# A nanobody against a calcineurin-like phosphoesterase

Our target was a calcineurin-like phosphoesterase from the Terrabacteria group, possibly one domain of a larger protein. The site lay mostly across helices and their neighboring loops, mixing nonpolar patches with polar and charged side chains.

Here is the target: MIKILFIGDVVGRLGRETLAHFVPLLQAEHEFDLIIANGENTTHGRGLSKKHYNELTQLGVDVITLGNHFDDRPELQTYIEEVRNLVRPLNLIDNYPGEGSIVFTTKKGIKIRITNILGQAFMKEIITSPYANLKMLNTKSEKMIHIVDYHAEATAEKMTIAWEFDGEVSAVLGTHTHVQTRDARILPNGTAYISDVGMTGSYNGIIGADRERVIERTWFDKKVPFTYRDKDTEAQFSAVILEINKDTFKTEKITPLYYLWRKDE

And here is the starting nanobody: EVQLVESGGGVVQPGGSLRLSCAASGFPISDRLMYWYRQAAGIERELIASIYGGDITNYVDSVKGRFTISRDNSENTMYLQMNSLRAEDTGLYYCATNVNIRGQAQRVWGQGTLVTVSS

Predicted starting complex, target first:
């Protein structure tokens, strides 16, 4: 059995501090073969700087996936070519540096593919077809354990991908909306699914952002940027544990994790 | 080159105290997740404490309230203050951290320092 931890959207400094609290304890308890985190909100809520990429890796994250904020930090174009464990969206219009799908080899020698896909419905980004890209990838690639971070807004779209690729990938894990859903399950042909893994970061924010700024922008017609609270002391940790058969590539168990943590000051 | 060196182990009676040190070289310990592990005879290493930054600490239940992890960035050294020691605390104590080598985390260990708690 292969055991994987997938951590939902890591948001800002409190998100990184929350990982520093939970990851050592969970690793000691579970002895994961692979730890994945969606890191696209790690740097002040938008994107992933090289500094914060290094911090996630040092915290014990083996592979980092991104999302629609992948290019908010221009330095990504350069440093992504210097590393092997960072996955930006596969289905981009342009020929962006790096890879949208990578193969990680565990210490036991087991190959695991990790793919990051952007959804299309209710998303601003111009992309190529999520379905066509994933279908082509599966057709041309060696069969192995395959984890898909499906970074998307629309729940129905996420479900269409999960059902269409049931038995063809090991998991379709939704990210982006920052709210963990209660629909974690194994589909009939062995694909794990959850509509959204949730976010790791501020418990008292609005999807991780400073609630005052979100309220002002939404209801008071103010043109202010979202800000991300570094001084909050209450955090949430959102993740899933996957237990996958290494011989069949099918997920046998998905366990959602949702923990609250109060940072002592 | 990256290196961790533990010191401060010794023989102490039950109820006593020891302070372990972990001197790091080749990298700064600031803003880095650092660990203390313990290995009793015939048992695999177990995590006992971790520190990230100056204020994010973890302890396993068996040491919580008795052990305190800390660090001094100016000396590039992590500490483990062990109070109210018990016979079951006997073992080799290791410090560890992850370093990023070409996008891949690798665990770096010290050589270990022996703590013996006996009357």
């Amino acid at each position: 059995m292969i055991k994987i931890l997938f951590i939902g959207d890591v948001v800002g400094r409190l998100g990184r501090e929350t990982l520093a609290h939970f990851v050592p304890l969970l690793q000691a308890e579970h002895e994961f073969d692979l730890i994945i985190a969606n890191g696209e909100n790690t740097t002040h809520g938008r994107g992933l700087s090289k500094k914060h990429y290094n911090e996630l890796t040092q915290l014990g994250v083996d592979v980092i996936t991104l999302g629609n904020h992948f290019d908010d930090r221009p330095e990504l174009q350069t440093y992504i070519e210097e590393v092997r464990n960072l996955v930006r969206p596969l289905n981009l219009i342009d020929n962006y540096p790096g890879e949208g799908s990578i193969v990680f080899t565990t210490k036991k020698g087991i190959k695991i593919r990790i793919t990051n896909i952007l959804g299309q419905a209710f998303m601003k980004e111009i992309i190529t077809s999520p379905y066509a890209n994933l279908k082509m990838l599966n057709t041309k690639s060696e069969k192995m354990i395959h984890i898909v971070d499906y970074h998307a807004e629309a729940t129905a779209e996420k479900m269409t991908i999960a059902w269409e690729f049931d038995g063809e990938v090991s998991a379709v894990l939704g990210t982006h909306t920052h709210v963990q859903t209660r629909d974690a399950r194994i589909l009939p042909n062995g694909t794990a699914y959850i509509s959204d893994v949730g976010m790791t970061g501020s418990y008292n924010g609005i999807i991780g952002a400073d609630r005052e700024r979100v309220i002002e922008r939404t209801w008071f017609d103010k043109k202010v940027p979202f800000t991300y609270r570094d001084k909050d002391t209450e955090a949430q940790f959102s993740a899933v544990i996957l237990e996958i058969n290494k011989d069949t590539f099918k997920t046998e168990k998905i366990t959602p994790l949702y923990y609250l943590w109060r940072k002592d000051e | 080159e990256v290196q961790l060196v533990e010191s401060g182990g010794g023989v102490v009676q039950p109820g006593g105290s020891l302070r372990l040190s972990c001197a790091a070289s080749g990298f700064p310990i600031s803003d880095r997740l650092m660990y203390w592990y313990r290995q009793a005879a015939g048992i695999e290493r177990e995590l006992i404490a971790s520190i990230y930054g100056g204020d994010i600490t973890n302890y396993v239940d068996s040491v919580k309230g008795r052990f305190t992890i800390s660090r001094d960035n100016s000396e590039n050294t992590m500490y483990l203050q062990m109070n109210s020691l018990r016979a079951e605390d006997t073992g080799l104590y290791y410090c560890a951290t992850n370093v990023n080598i070409r996008g891949q985390a690798q665990r770096v260990w010290g050589q270990g320092t022996l703590v013996t708690v006996s009357s």

Every structure and binding outcome here was predicted from a model, and none was measured. Numbering runs sequentially along each chain, without an antibody scheme.

At the start, the nanobody's CDR1 rested against target Pro24 and Leu59. CDR2 covered the helix from target Glu17 to Leu25, while CDR3 reached target Asn54, Thr57, Gln58 and Asn85. Each design was built on, and compared with, the best so far, which we'll call the template.

## 1. Y52I

We begin in CDR2 with Y52I, which ranked far lower than the start. Binder Tyr52 had lain against target Glu17, Ala20 and Leu59 and hydrogen-bonded to Glu55. With isoleucine, no reliable binding pose emerged. A short, branched side chain probably could replace neither the ring's surface nor the hydroxyl's reach.

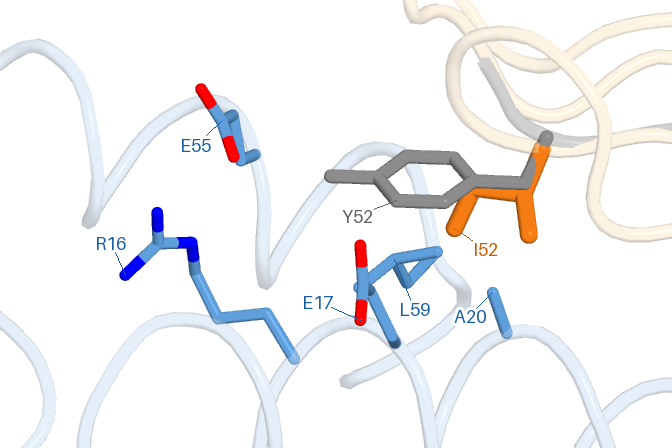
Y52I overlaid on the template's pose, with the old side chain gray, the new one orange, and target Glu17, Ala20, Glu55 and Leu59 blue. Each close-up shows one of several predicted models, with close polar atoms joined by dashes; a bond that most other predictions lack is treated as absent in the text.

## 2. S50G

S50G, also in CDR2, was predicted to diminish binding sharply. The serine had only grazed target Pro24, yet the nanobody's placement became uncertain. So light a contact hardly explains that, though glycine may have loosened the backbone.

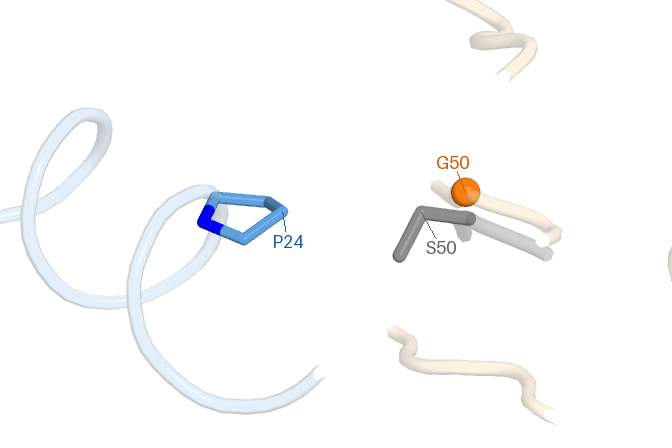
S50G beside target Pro24.

## 3. D31L and N100R

Together, D31L and N100R ranked far lower. In CDR1, Asp31 had merely brushed target Gln58, whereas CDR3's Asn100 had hydrogen-bonded to target Asn54 and leaned on Thr57. The variant gave no dependable complex. Arginine may have been too long for that polar niche, but neither change was tested alone.

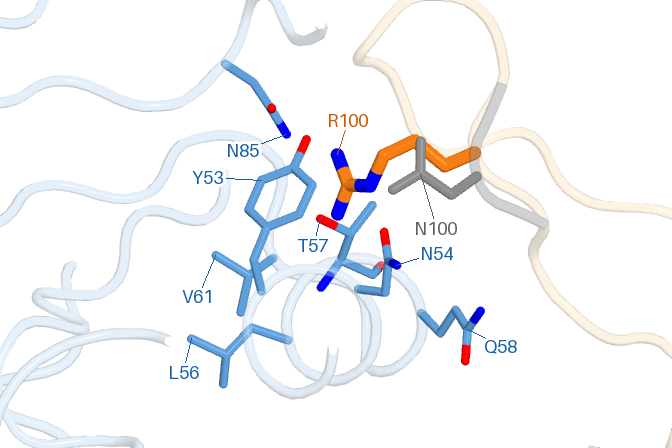
N100R on the template's pose, near target Tyr53, Asn54 and Thr57.

## 4. R32Y and Y52F

Pairing R32Y with Y52F greatly diminished predicted binding and left the pose in doubt. CDR1's Arg32 had scarcely met target Gln58. Phenylalanine kept the ring of binder Tyr52 but lacked the hydroxyl that bonded to target Glu55, one possible cause.

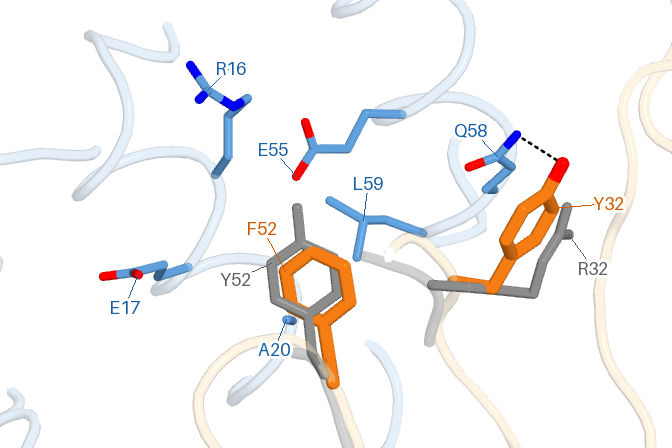
Y52F and R32Y with target Ala20, Glu55, Gln58 and Leu59.

## 5. S50Y and G103T

Next came S50Y with G103T, which ranked far lower and could not be placed reliably. Tyrosine may have crowded target Pro24. Threonine may instead have strained CDR3 where the backbone of Gly103 had bonded to target Asn85, since glycine permits bends that branched residues resist.

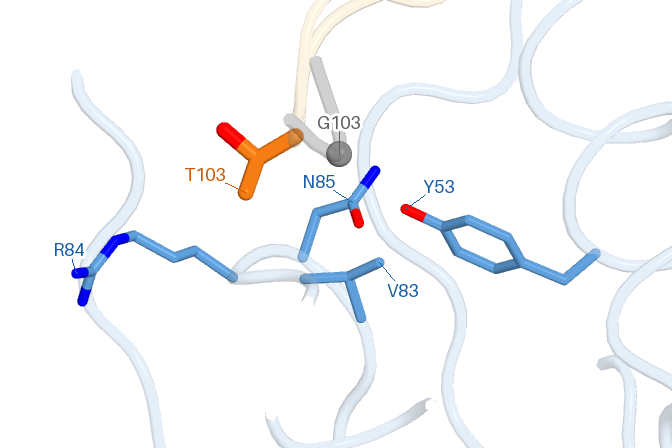
G103T near target Tyr53, Val83, Arg84 and Asn85.

## 6. R32L and Y52G

The design carrying R32L and Y52G ranked far lower, with an unresolved binding mode. Binder Arg32 had little contact to lose. Glycine, however, removed the entire side chain that had spanned target Ala20, Glu55 and Leu59, making it the likelier cause.

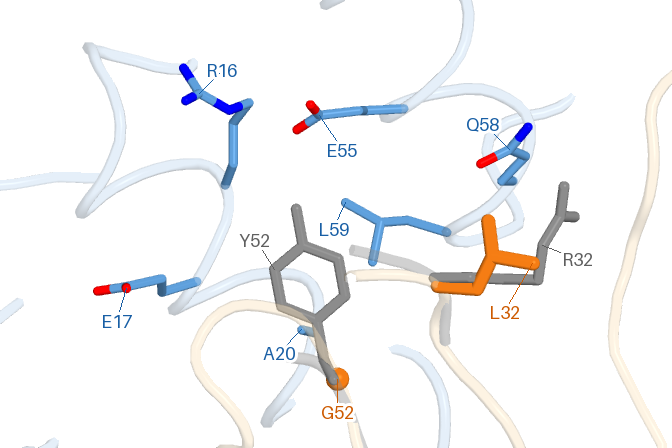
Y52G and R32L on the template's pose, with target Ala20, Glu55, Gln58 and Leu59.

## 7. P28T and Q104L

P28T with Q104L was predicted to boost binding, and this became the template. CDR1 position 28 made no lasting target contact before or after. In CDR3, Gln104 had only skimmed target Arg84, whereas leucine settled against it. Remember that arginine has a hydrocarbon stem, which a nonpolar neighbor can cover. That may explain the gain, although P28T could have contributed.

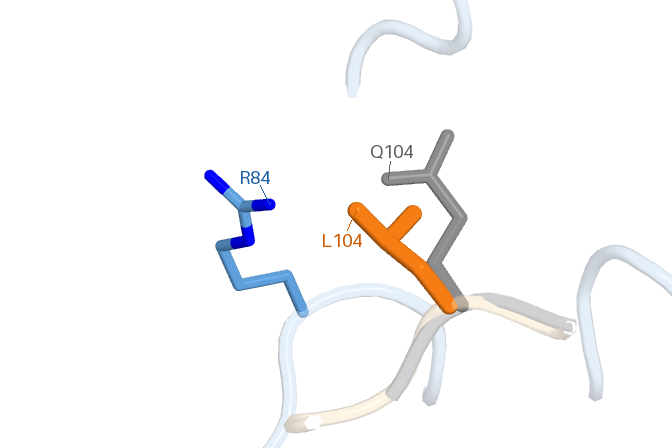
Q104L beside target Arg84.

## 8. I56F and R102M

Against the new template, I56F with R102M ranked far lower, and no convincing pose remained. CDR2's Ile56 had nestled among target Glu17, Ala20, His21 and Trp261, while CDR3's Arg102 had lightly touched target Glu82 and Arg84. A rigid ring plausibly did not fit the isoleucine's space.

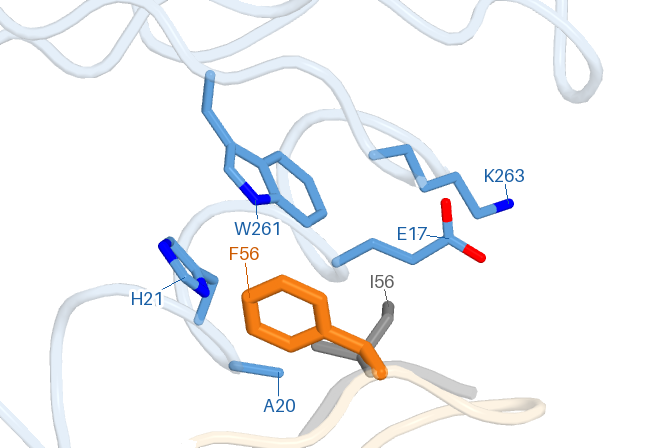
I56F on the template's pose, among target Glu17, Ala20, His21 and Trp261.

## 9. N58H and T97A

Predicted binding diminished steeply with N58H and T97A. CDR2's Asn58 had hydrogen-bonded to target His21 and to the backbone of Ala20 and His21, and CDR3's Thr97 had bonded to target Gln58. Histidine presents different bonding geometry and alanine has no hydroxyl, so either could account for the now uncertain complex.

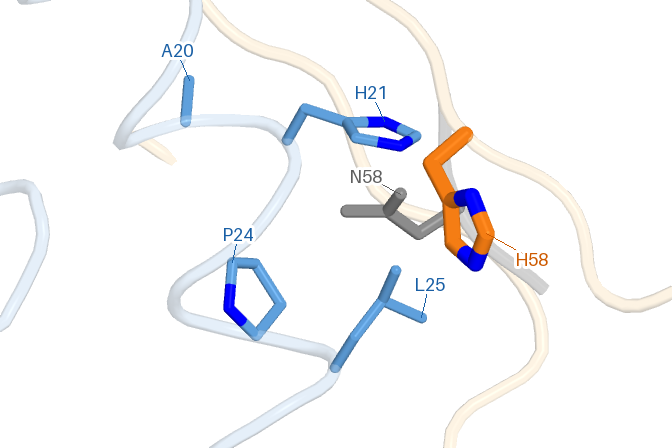
N58H with target Ala20, His21, Pro24 and Leu25.

## 10. Y59F and G103E

Y59F plus G103E ranked far lower, without a trustworthy placement. In the template, CDR2's Tyr59 had just reached target Leu25, and binder Gly103 had sat loosely by target Tyr53 and residues 83 to 85. These faint contacts explain little, though glutamate may have been too bulky for that bend.

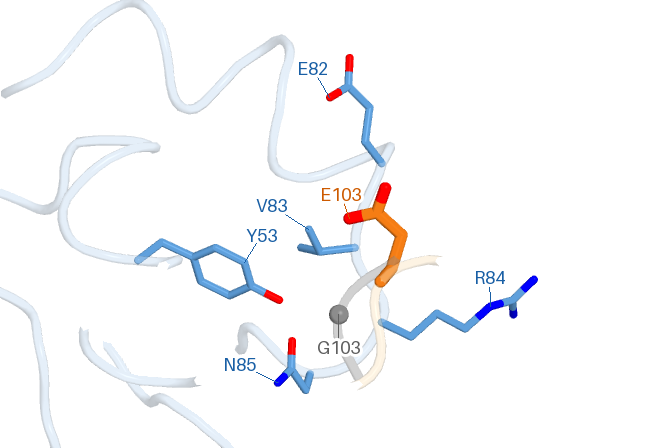
G103E near target Tyr53, Glu82, Arg84 and Asn85.

## 11. A105V

A single CDR3 change, A105V, ranked far higher and was carried forward. Alanine had hardly reached target Thr57, while valine pressed against it. Elsewhere, binder Asn100 gained a hydrogen bond to that same threonine, and binder Arg102 formed a backbone-to-backbone bond with target Arg84. A little more nonpolar bulk apparently filled a gap and helped seat the loop.

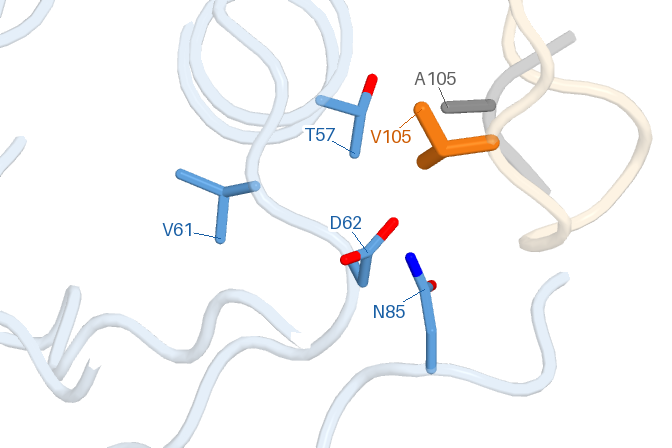
A105V with target Thr57, Val61, Asp62 and Asn85.

## 12. Y52L and N58S

Combining Y52L and N58S was predicted to diminish binding greatly, and the pose became unreliable. Leucine could not reproduce the tyrosine's bond to target Glu55. Serine was probably too short to replace the asparagine's bonds to target Ala20 and His21.

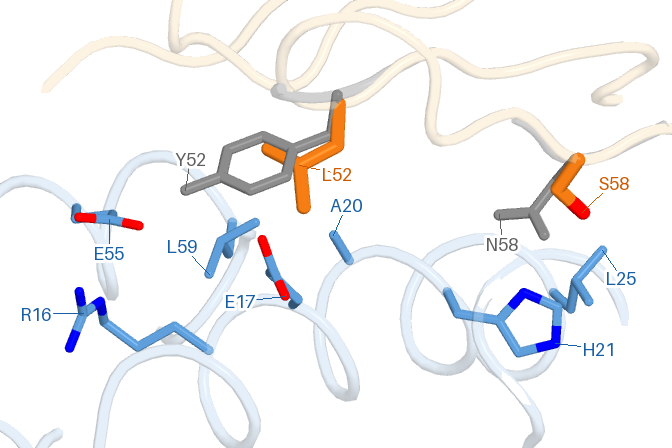
Y52L and N58S on the template's pose, with target Ala20, His21, Glu55 and Leu59.

## 13. D31I and N100F

With D31I and N100F, the design ranked far lower and found no clear footing. Binder Asp31 had remained marginal, but Asn100 had been hydrogen-bonding to target Tyr53 and Thr57. Phenylalanine's side chain cannot do that and, like arginine earlier, may have been too large. Both designs also altered Asp31, so the cause stayed ambiguous.

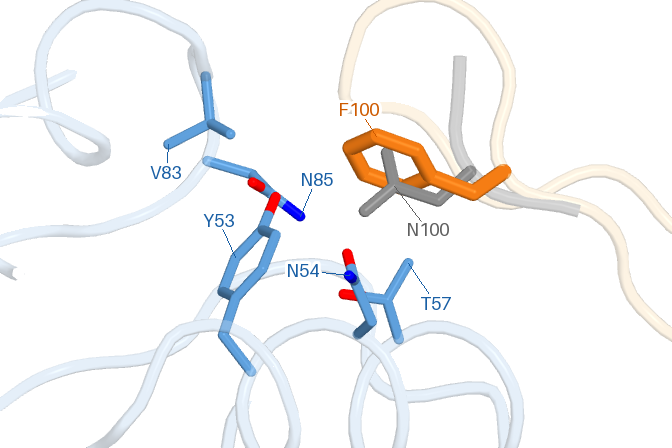
N100F near target Tyr53, Asn54 and Thr57.

## 14. V105H

V105H ranked far lower. Histidine made a hydrogen bond to target Asp62 but gave up valine's packing against target Thr57. Notice that a new bond did not guarantee a gain: a compact nonpolar fit seemed worth more here.

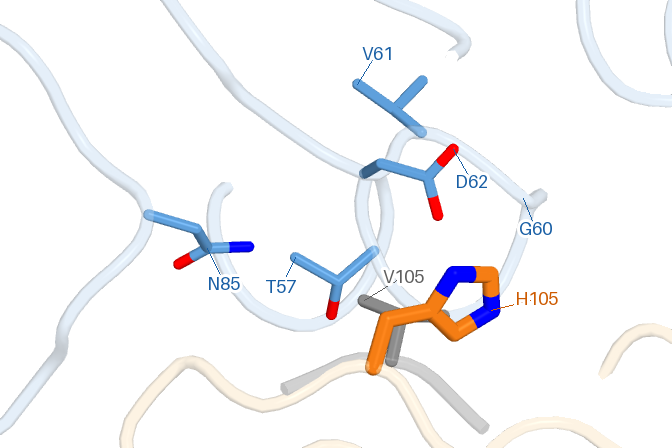
V105H with target Thr57 and Asp62.

## 15. T57I and I101T

T57I and I101T together ranked higher, giving us a new template. This Thr57 was the binder's own, in CDR2. Neither it nor CDR3 position 101 consistently touched the target, before or after, so the contacts leave the gain unexplained.

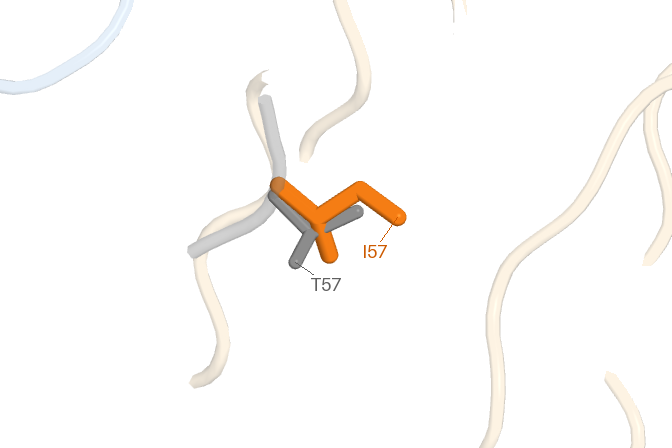
Binder change T57I, with no target residue close enough to draw.

## 16. Y52N

For Y52N, the prediction was sharply diminished binding, with no credible pose. The tyrosine had rested against target Ala20, Glu55 and Leu59 while bonding to Glu55. Asparagine can also form hydrogen bonds, but presumably lacked the reach and packing surface.

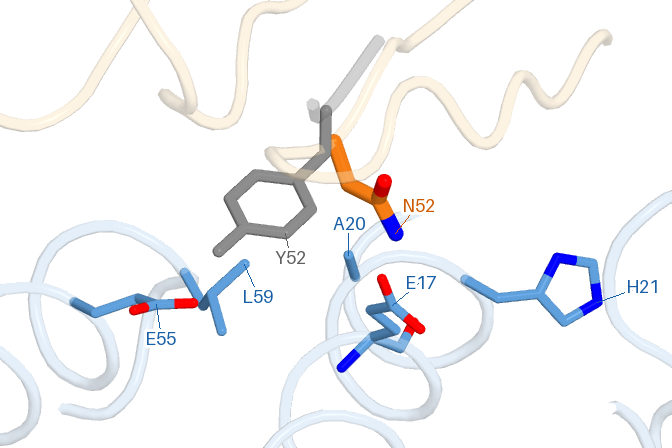
Y52N on the template's pose, near target Ala20, Glu55 and Leu59.

## 17. R32Y

On its own, R32Y ranked level with the template and was not kept. Both arginine and tyrosine lay against target Gln58, although binder Ile56 lost its contact with target Glu17. This tolerance points to Y52F as the problem in design 4, with the caveat that the templates differed.

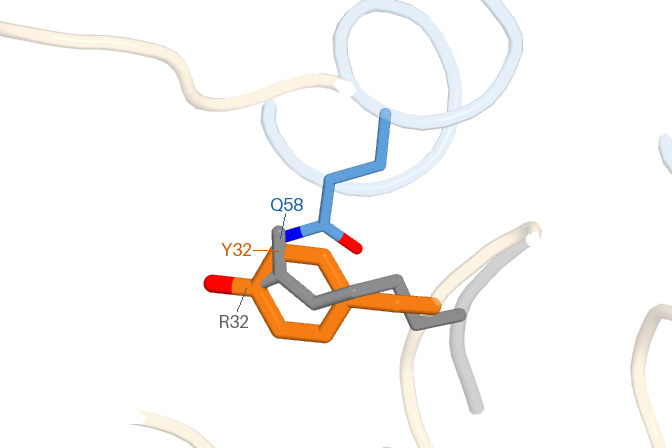
R32Y beside target Gln58.

## What this target wants

The best was design 15, which carried P28T, T57I, I101T, Q104L and A105V. It ranked far higher than the start, with a confidently modeled interface.

Here is its sequence: EVQLVESGGGVVQPGGSLRLSCAASGFTISDRLMYWYRQAAGIERELIASIYGGDIINYVDSVKGRFTISRDNSENTMYLQMNSLRAEDTGLYYCATNVNTRGLVQRVWGQGTLVTVSS

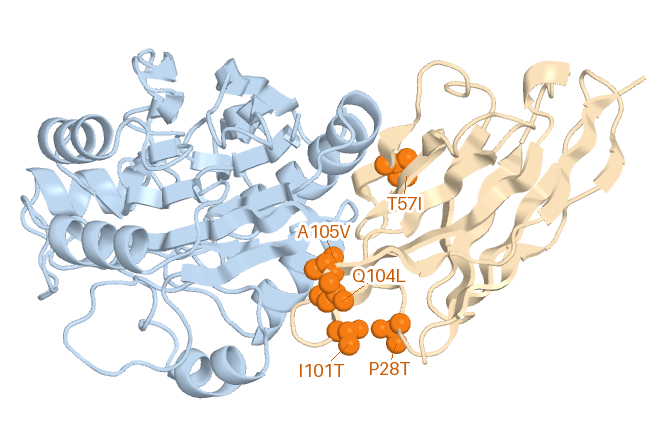
The final complex, with the target pale blue, the binder pale orange and side chains that differ from the start as orange spheres.

So what should we take away? In CDR2, the predictions favored Tyr52, with a ring for packing and a hydroxyl for target Glu55. They also favored keeping Ser50 beside target Pro24, along with aliphatic Ile56 and the Asn58 amide against target Ala20 and His21, although those last two were varied only in paired changes. Binder Leu33, Tyr35 and Leu47 covered target Pro24, and binder Asn98 bonded to target Gln58, but none of these was varied.

In CDR3, the clearest preference was for compact, nonpolar Val105 against target Thr57. Paired changes also suggested a small hydrogen-bonding side chain at 100, glycine at 103 and leucine at 104 beside target Arg84.

The predictions argued against replacing binder Tyr52, putting histidine at 105, or adding bulk at 56, 100 or 103. They favored preserving the CDR2 hydrogen bonds while adding modest nonpolar contact where CDR3 fell just short of the target.